# Mutating a minibinder against a bacterial luciferase domain-containing protein

The binder covered a stretch of β-sheet and its bordering loops and helices on the target, a bacterial luciferase domain-containing protein. This surface mixed aromatic rings and other nonpolar groups with charges of both signs. The 76-residue starting minibinder met it mainly through helices 3 and 4.

Target sequence: MKSRIELHQELRQRILNLPDVTERQNAGIHEDAFFVGGKMFMHIHGHGHCDIRLSKGDQERVLAEGKARSHRWAPEAGYVTFIVNNDEDLDRAMDLIRISHAHFAGTQGAPRLEHPIKPPRTVVTGSQS

Starting binder: MKLTKEQAIELLEEFFKSKASARKTVKRFLKRKGLSSKFDEDDVLQLVYLAKRQKYEGSKSIEVLAQYVADNLVEN

Predicted starting complex, target first:
């Protein structure tokens, strides 16, 4: 049984293990913010209060499936809220965080994509495609 | 480059007093300052909303909030 502090430290470590993630501790507002490619894609207030930035489509789907709450302050900016209280919550939070990370990593000018983000754009070229 | 602290104060003062939508306020600010190509409108929008949260829930001064916005906004 992990404490809230232990859950928070494990959550931070898992987020920082995602590719190209950096952290900024905004101590003046008690916030731990995480960036990929210079874009803030999620942040944590206190211990386990996660605000996760999603694409509009992912936000709508995640909310419709009941996997997160609507963000009180920034819903139009794509945010959802998820509270981590135990190990199961930590795994579920990481599912959402990975979706967010994949989206914002793909919108950078230098896409370091592996296989999770491989959107086949409309195919170019060729008269038959 | 970076949004200056003075520009962030101006943005936040306009955002807090404006009756227009937050997105419209951000868009007009970026256009007026010639910054529309430098910063993503959605990145700015999220930061002004997060600053608003801290104004009302955390009682933070405009100087603290402006520094927060300036520090966490990255050029495209």
């Amino acid at each position: 049984m992990k404490s809230r502090i232990e859950l928070h430290q494990e959550l931070r470590q898992r987020i920082l293990n995602l590719p190209d993630v950096t952290e900024r501790q905004n101590a003046g507002i008690h916030e731990d913010a995480f960036f990929v490619g210079g874009k803030m894609f999620m942040h944590i207030h206190g211990h386990g209060h996660c605000d996760i930035r999603l694409s509009k489509g992912d936000q709508e789907r995640v909310l419709a499936e009941g996997k997160a709450r609507s963000h009180r302050w920034a819903p139009e900016a794509g945010y959802v809220t998820f509270i981590v209280n135990n190990d199961e919550d930590l795994d579920r939070a990481m599912d959402l965080i990975r979706i967010s990370h994949a989206h914002f990593a793909g919108t950078q000018g230098a896409p370091r994509l592996e296989h999770p983000i491989k959107p086949p754009r409309t195919v170019v070229t060729g008269s038959q495609s | 480059m970076k949004l200056t602290k003075e520009q962030a104060i101006e943005l936040l003062e306009e955002f807090f007093k404006s009756k227009a939508s937050a997105r419209k306020t951000v868009k007009r600010f970026l256009k007026r300052k010639g910054l529309s190509s430098k910063f993503d409108e959605d990145d700015v929008l999220q930061l002004v909303y997060l600053a608003k949260r801290q104004k009302y829930e955390g009682s933070k001064s405009i100087e603290v909030l402006a520094q927060y916005v300036a520090d966490n906004l990255v050029e495209n």

All structures and outcomes here were computational predictions, with no experimental check. Each design was made from, and compared with, the best one so far, called the parent. Mutations always refer to the binder.

## Design 1: Arg53Leu, Asp71Arg

The binder's Arg53, in helix 3, touched target His45 and Trp73 and formed a salt bridge with Asp51. In helix 4, the backbone of Asp71 hydrogen-bonded to target Arg24. Predicted affinity decreased. The variant could not be placed reliably, but losing the salt bridge or bringing a positive charge near Arg24 may have hurt.

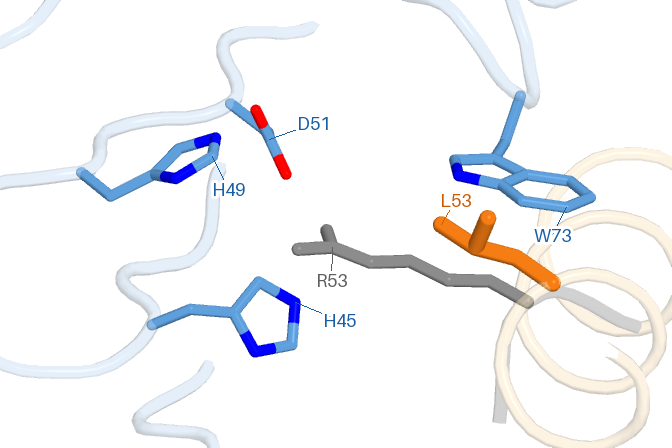
Arg53Leu overlaid on the parent's pose, with the old side chain gray, the new one orange, and target His45, Asp51 and Trp73 blue. Each close-up shows one of several predicted models, with close polar atoms joined by dashes; the discussion ignores those that don't recur across predictions.

## Design 2: Tyr49His, Tyr68Thr

Tyr49 in helix 3 lay against target Trp73, Ala74 and Glu76, and Tyr68 in helix 4 against target Asn26, Ile29 and Glu31. The pair of mutations was predicted to impair binding. No clear binding mode emerged. Smaller side chains probably gave up packing and the tyrosines' hydrogen bonds to those glutamates.

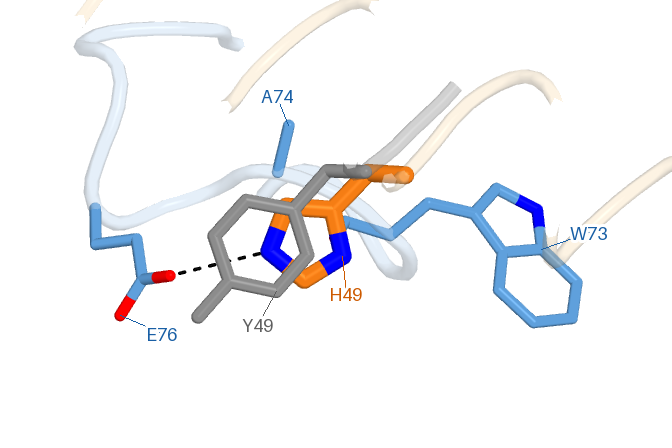
Tyr49His beside target Trp73, Ala74 and Glu76.

## Design 3: Gln54Arg, Asp71Tyr

Gln54 in helix 3 rested on target Ile29, while Asp71 bonded to target Arg24. This design badly underperformed in silico. Its contacts were uncertain, though either larger side chain could have crowded the interface.

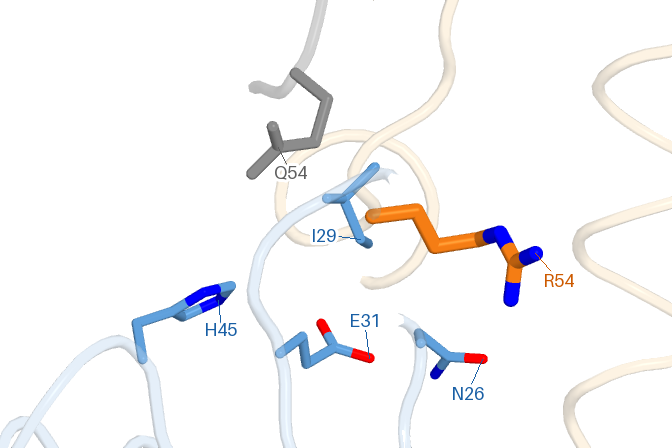
Gln54Arg overlaid on the parent's pose near target Asn26, Ile29, Glu31 and His45.

## Design 4: Gln46Met, Tyr68Ala

Gln46 in helix 3 leaned on the target's Arg53 and hydrogen-bonded to its Tyr79, while Tyr68 covered target Ile29. The mutations were predicted to diminish binding. With the complex unresolved, loss of the polar amide and loss of the aromatic ring were both plausible causes.

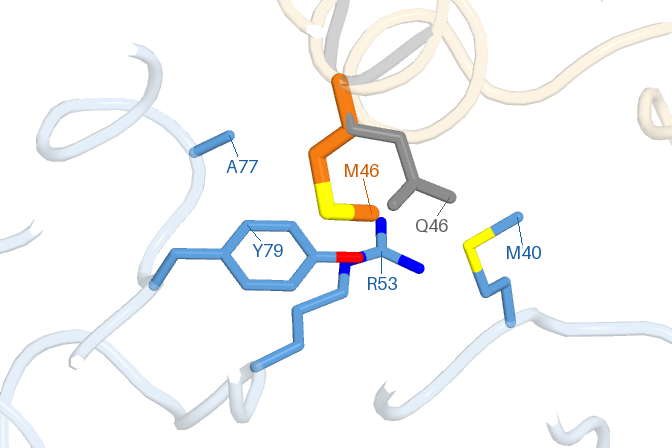
Gln46Met overlaid on the parent's pose near target Met40, Arg53 and Tyr79.

## Design 5: Asp42Pro, Asp43Glu, Arg53Met

In helix 3, Asp42 grazed target Arg53, and Asp43 formed salt bridges with that residue and target Lys39. The binder's own Arg53 paired with target Asp51. Predicted affinity fell sharply, and no dependable pose remained. Proline may have disturbed the helix, and methionine could not have kept the charge pair.

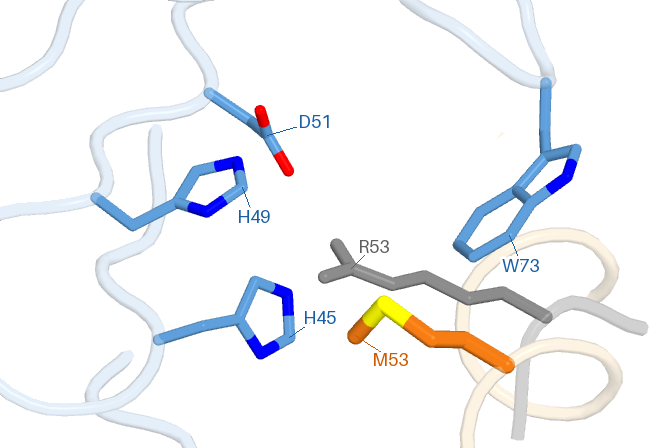
Binder Arg53Met beside target His45, Asp51 and Trp73.

## Design 6: Val26Ile, Asn72Ser

Val26 in helix 2 had no lasting target contact. Asn72 in helix 4 hydrogen-bonded to target Asn26 and touched Phe35 and Met40. Predicted binding was essentially unchanged, so the parent stayed. Ser72 bonded to target Arg24 instead, perhaps offsetting the lost contacts, which included binder Tyr68 against Asn26.

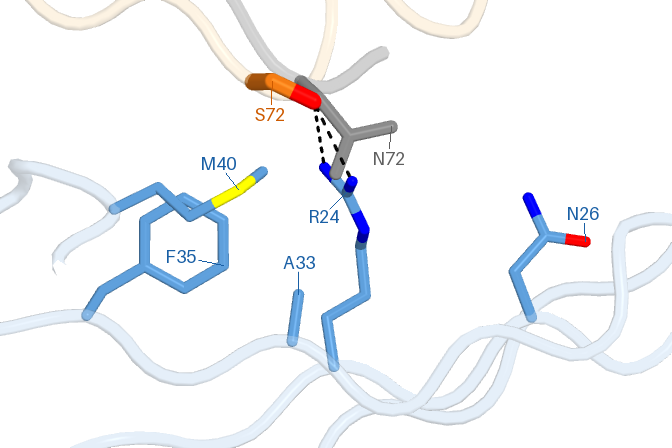
Asn72Ser among target Arg24, Asn26, Phe35 and Met40.

## Design 7: Leu50Thr, Glu57Met, Asn72Trp

Leu50 in helix 3 touched target His43, the loop residue Glu57 hydrogen-bonded to target Trp73, and Asn72 bonded to target Asn26. In silico, the variant underperformed. Its placement was doubtful, but tryptophan may have been too bulky, or the other mutations may have cost useful contacts.

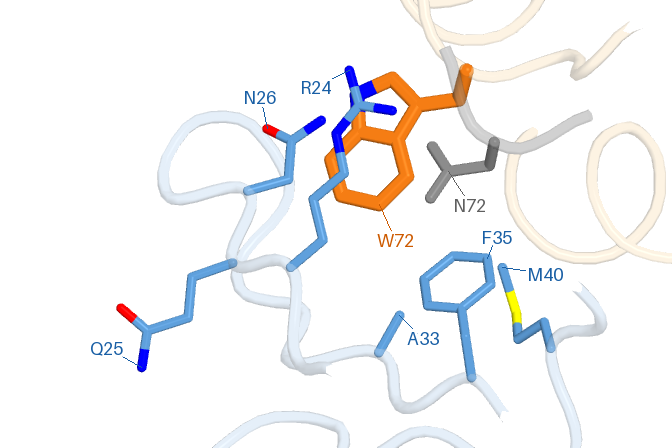
Asn72Trp among target Arg24, Asn26, Phe35 and Met40.

## Design 8: Val26Ile, Asp42Glu, Asn76Gln

Val26 lay off the interface, Asp42 only brushed target Arg53, and the terminal Asn76 scarcely reached target Lys39. Together the mutations were predicted to improve binding, and this design became the parent. Glu42 still only brushed Arg53, and neither Ile26 nor Gln76 held a contact, so the interface did not explain the gain.

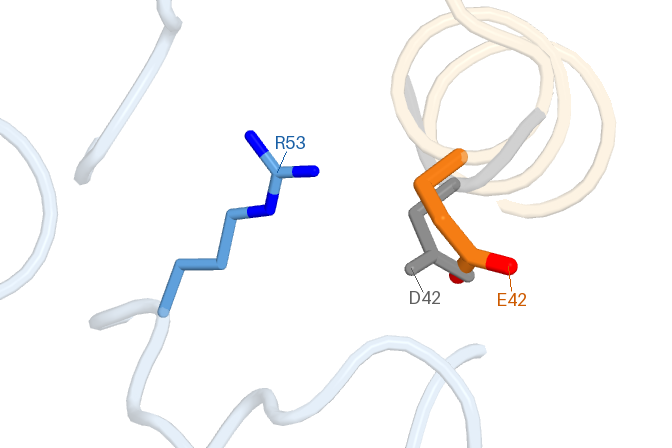
Asp42Glu beside target Arg53.

## Design 9: Lys52His, Asp71Pro

Lys52 in helix 3 lay against target Trp73, and Asp71 bonded through its backbone to target Arg24. A large decrease in predicted affinity followed. No trustworthy complex was obtained. Proline could have distorted helix 4, and histidine may have fitted the tryptophan less well than lysine's long chain.

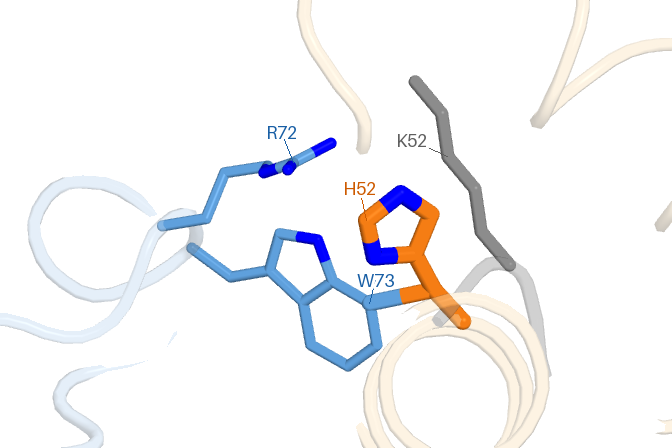
Lys52His beside target Arg72 and Trp73.

## Design 10: Leu50Phe, Lys60Leu

Leu50 contacted target His43, while the loop residue Lys60 touched target Ile29 and hydrogen-bonded to the backbone of Gly28. This combination was predicted to impair binding. Phe50 reached target His43, Asp51, His71 and Tyr79, and Leu60 kept Ile29 but lost the hydrogen bond. The wider packing apparently failed to make up for that loss, or was itself unfavorable beside the charged Asp51.

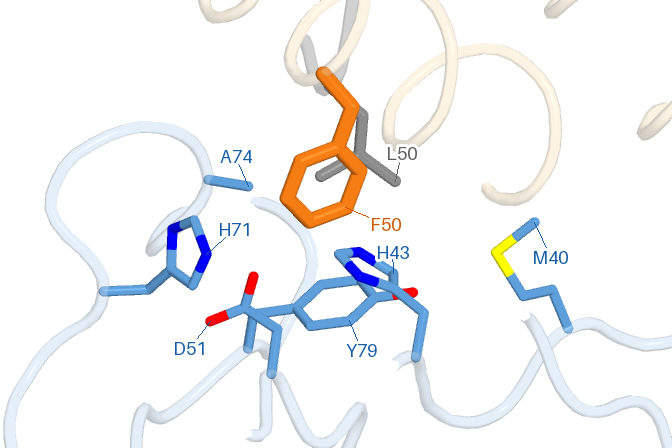
Leu50Phe among target His43, Asp51, His71 and Tyr79.

## Design 11: Gln46Glu, Lys60Val, Tyr68Thr

Gln46, Lys60 and Tyr68 hydrogen-bonded to target Tyr79, Gly28 and Glu31, respectively. Predicted affinity dropped steeply. The new contacts could not be established, but the short valine and threonine probably fell out of reach of their polar partners.

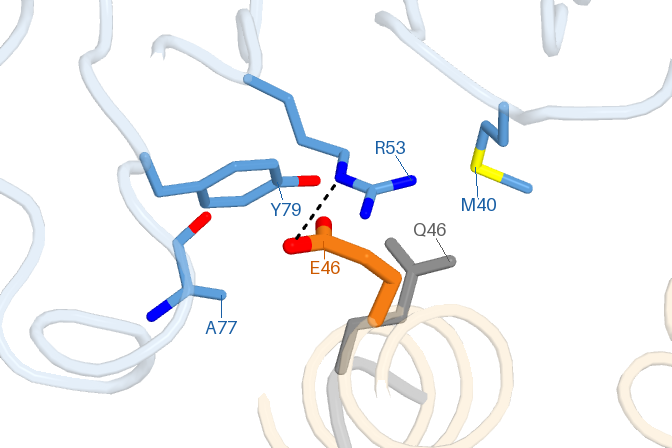
Gln46Glu near target Met40, Arg53 and Tyr79.

## Design 12: Asp40Leu, Tyr68Leu, Asn72Met

The loop residue Asp40 formed a salt bridge with target Lys39, while Tyr68 and Asn72 bonded to target Glu31 and Asn26. The mutations were predicted to diminish binding greatly. The pose was unreliable, though nonpolar side chains presumably suited these polar partners poorly.

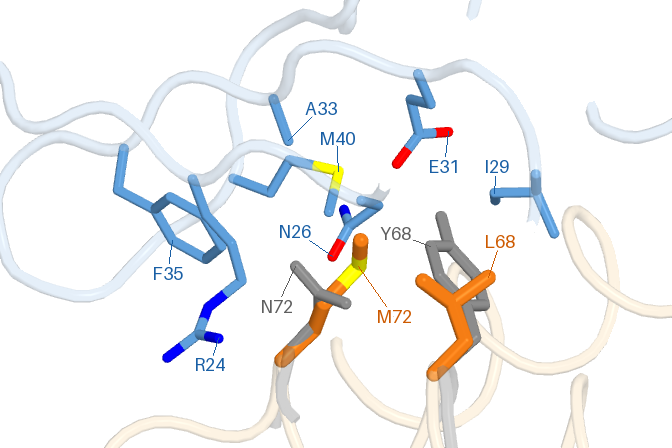
Asn72Met and Tyr68Leu overlaid on the parent's pose near target Asn26, Ile29, Glu31 and Met40.

## Design 13: Lys27Glu, Gly58Pro

Neither Lys27 in helix 2 nor Gly58 in a loop touched the target consistently. The design outperformed the parent in silico and replaced it.

The new residues also stayed off the target, but the binder shifted. Glu42 gained a salt bridge to target Arg53 and packing against target Lys39, both of which Asp43 lost. Gln46 stopped packing against target Tyr79, and binder Lys2 approached the like-charged Lys39. The benefit was probably indirect, perhaps from a stiffer loop or altered charge.

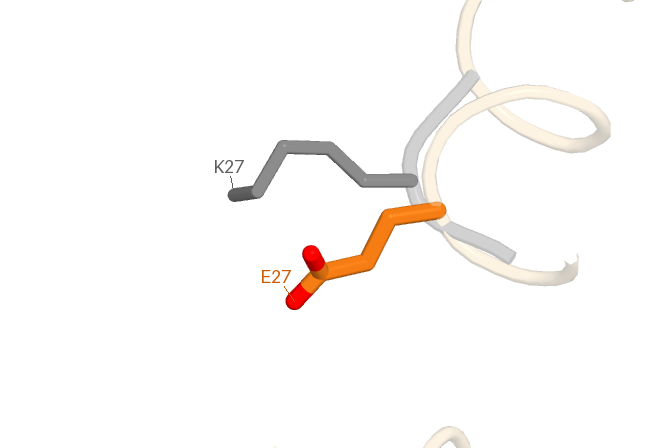
Lys27Glu, with the old binder overlaid on the new pose and no target residue close enough to draw.

## Design 14: Leu65Met, Asn72Ser

Leu65 in helix 4 had no stable target partner, while Asn72 bonded to target Asn26 and touched Met40. Predicted affinity increased, and both mutations were carried forward.

Met65 remained off the interface, and Ser72 only skimmed target Phe35 and Met40. Elsewhere, binder Glu57 regained a hydrogen bond to target Trp73, and binder Glu75 lost a backbone bond to target Gly38. These changes offered no clear explanation. Since Asn72Ser had also appeared in the neutral design 6, Met65 or the shifted pose may have mattered.

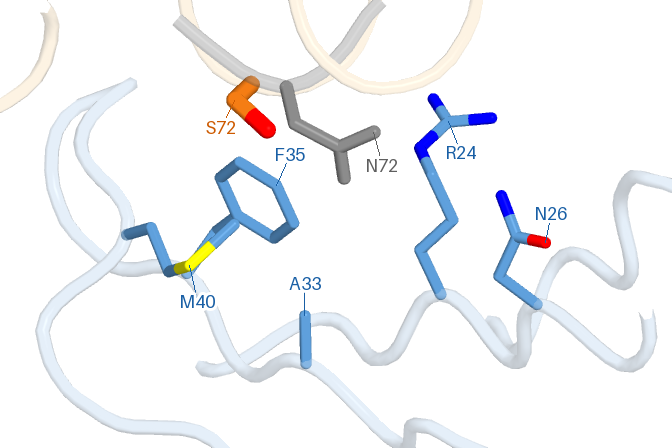
Asn72Ser near target Asn26, Phe35 and Met40.

## Design 15: Lys2Asn, Tyr49Ile

Lys2 sat in a loop near target Lys39. Tyr49 now nestled among target His43, Trp73 and Tyr79, hydrogen-bonding to the histidine. The pair of mutations was predicted to impair binding severely. No convincing pose was found, but losing the tyrosine plausibly outweighed any relief of charge repulsion.

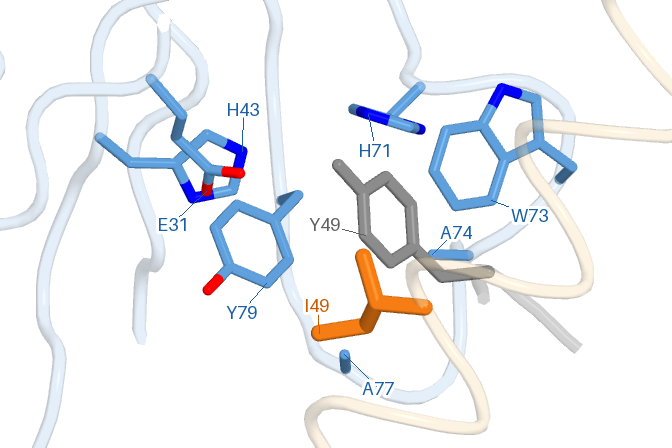
Tyr49Ile among target His43, Trp73 and Tyr79.

## Design 16: Tyr49Asp, Tyr68Trp

Tyr49 occupied that same aromatic cluster, while Tyr68 touched target Ile29 and Met40 and bonded to Glu31. Computed affinity decreased markedly, and the binder's position was uncertain. Aspartate likely suited the cluster poorly, and tryptophan may not have reproduced the hydrogen bond of Tyr68.

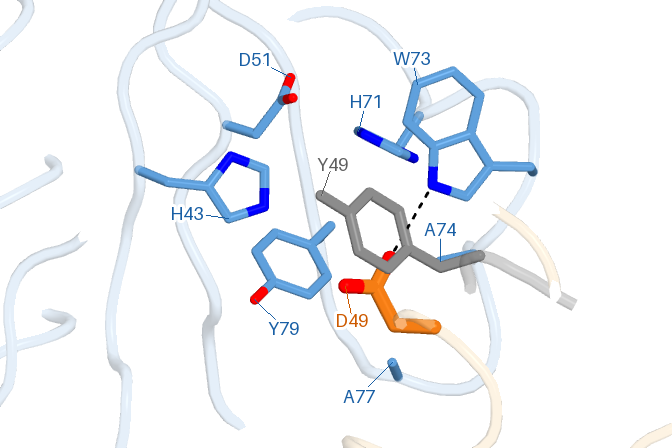
Tyr49Asp among target His43, Asp51, Trp73 and Tyr79.

## Design 17: Phe16Lys, Lys52Leu, Leu73Phe

Phe16 in helix 1 and the loop residue Leu73 made no regular target contact. Lys52 lay along target Trp73, bonded to its backbone and formed a salt bridge with target Glu76. The design underperformed in silico by a wide margin.

Leu52 kept only the packing against Trp73, Lys16 and Phe73 stayed off the target, and binder Tyr49 gained contact with target Ala74. The lost polar interactions may have been responsible, though a charge replacing Phe16 could also have destabilized the binder's fold.

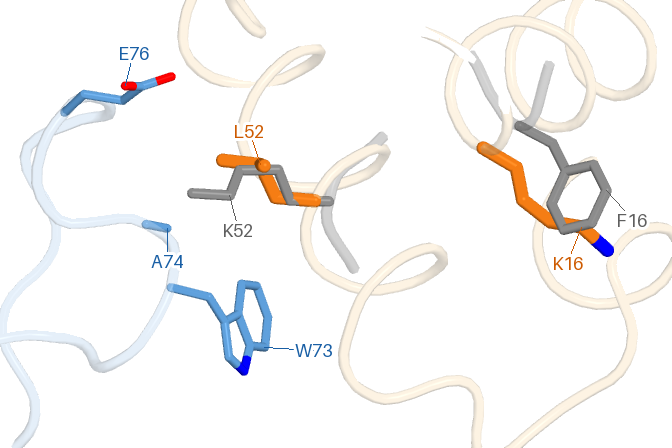
Lys52Leu and Phe16Lys, shown with target Trp73, Ala74 and Glu76.

## The best design and what the predictions favored

Design 14 was the best overall, far outperforming the starting binder in silico, and its interface was modelled with confidence. It carried Val26Ile, Lys27Glu, Asp42Glu, Gly58Pro, Leu65Met, Asn72Ser and Asn76Gln.

Final binder: MKLTKEQAIELLEEFFKSKASARKTIERFLKRKGLSSKFDEEDVLQLVYLAKRQKYEPSKSIEVMAQYVADSLVEQ

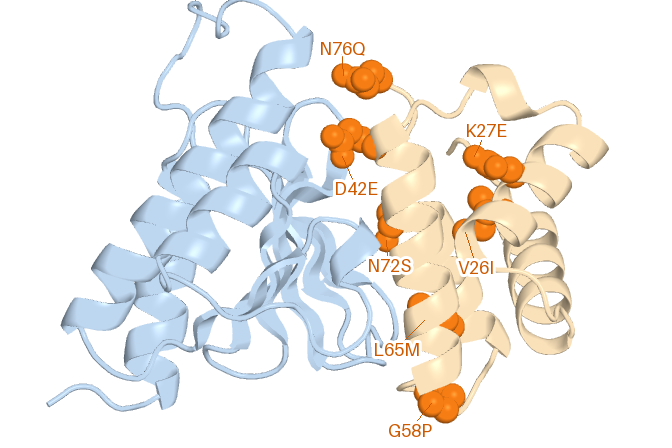
The final complex, with the target pale blue, the binder pale orange and side chains that differ from the start as orange spheres.

The predictions favored keeping the central contacts and varying positions at or beyond the edge of the interface. Because every design combined mutations, the preferences at single positions remained inferences.

Helix 3 carried much of the interface. The favored arrangement placed Tyr49 among target His43, Trp73 and Tyr79, with the amide side chain of Gln46 beside target Arg53 and Tyr79. Long, positive side chains at binder positions 52 and 53 lay against target Trp73 and paired with target Glu76 and Glu31, while binder Tyr56 and Glu57 also met that tryptophan. Acidic residues at 40, 42 and 43 matched the target's basic patch of Lys39 and Arg53. On helix 4, the predictions favored Tyr68 against target Ile29, Met40 and Glu31, Asp71 opposite target Arg24, and a small polar residue at 72.

The changes to avoid, according to these predictions, were replacing Tyr49 or Tyr68, trading salt bridges or hydrogen bonds for nonpolar side chains, adding bulk at 71 or 72, and putting proline into the contact helices.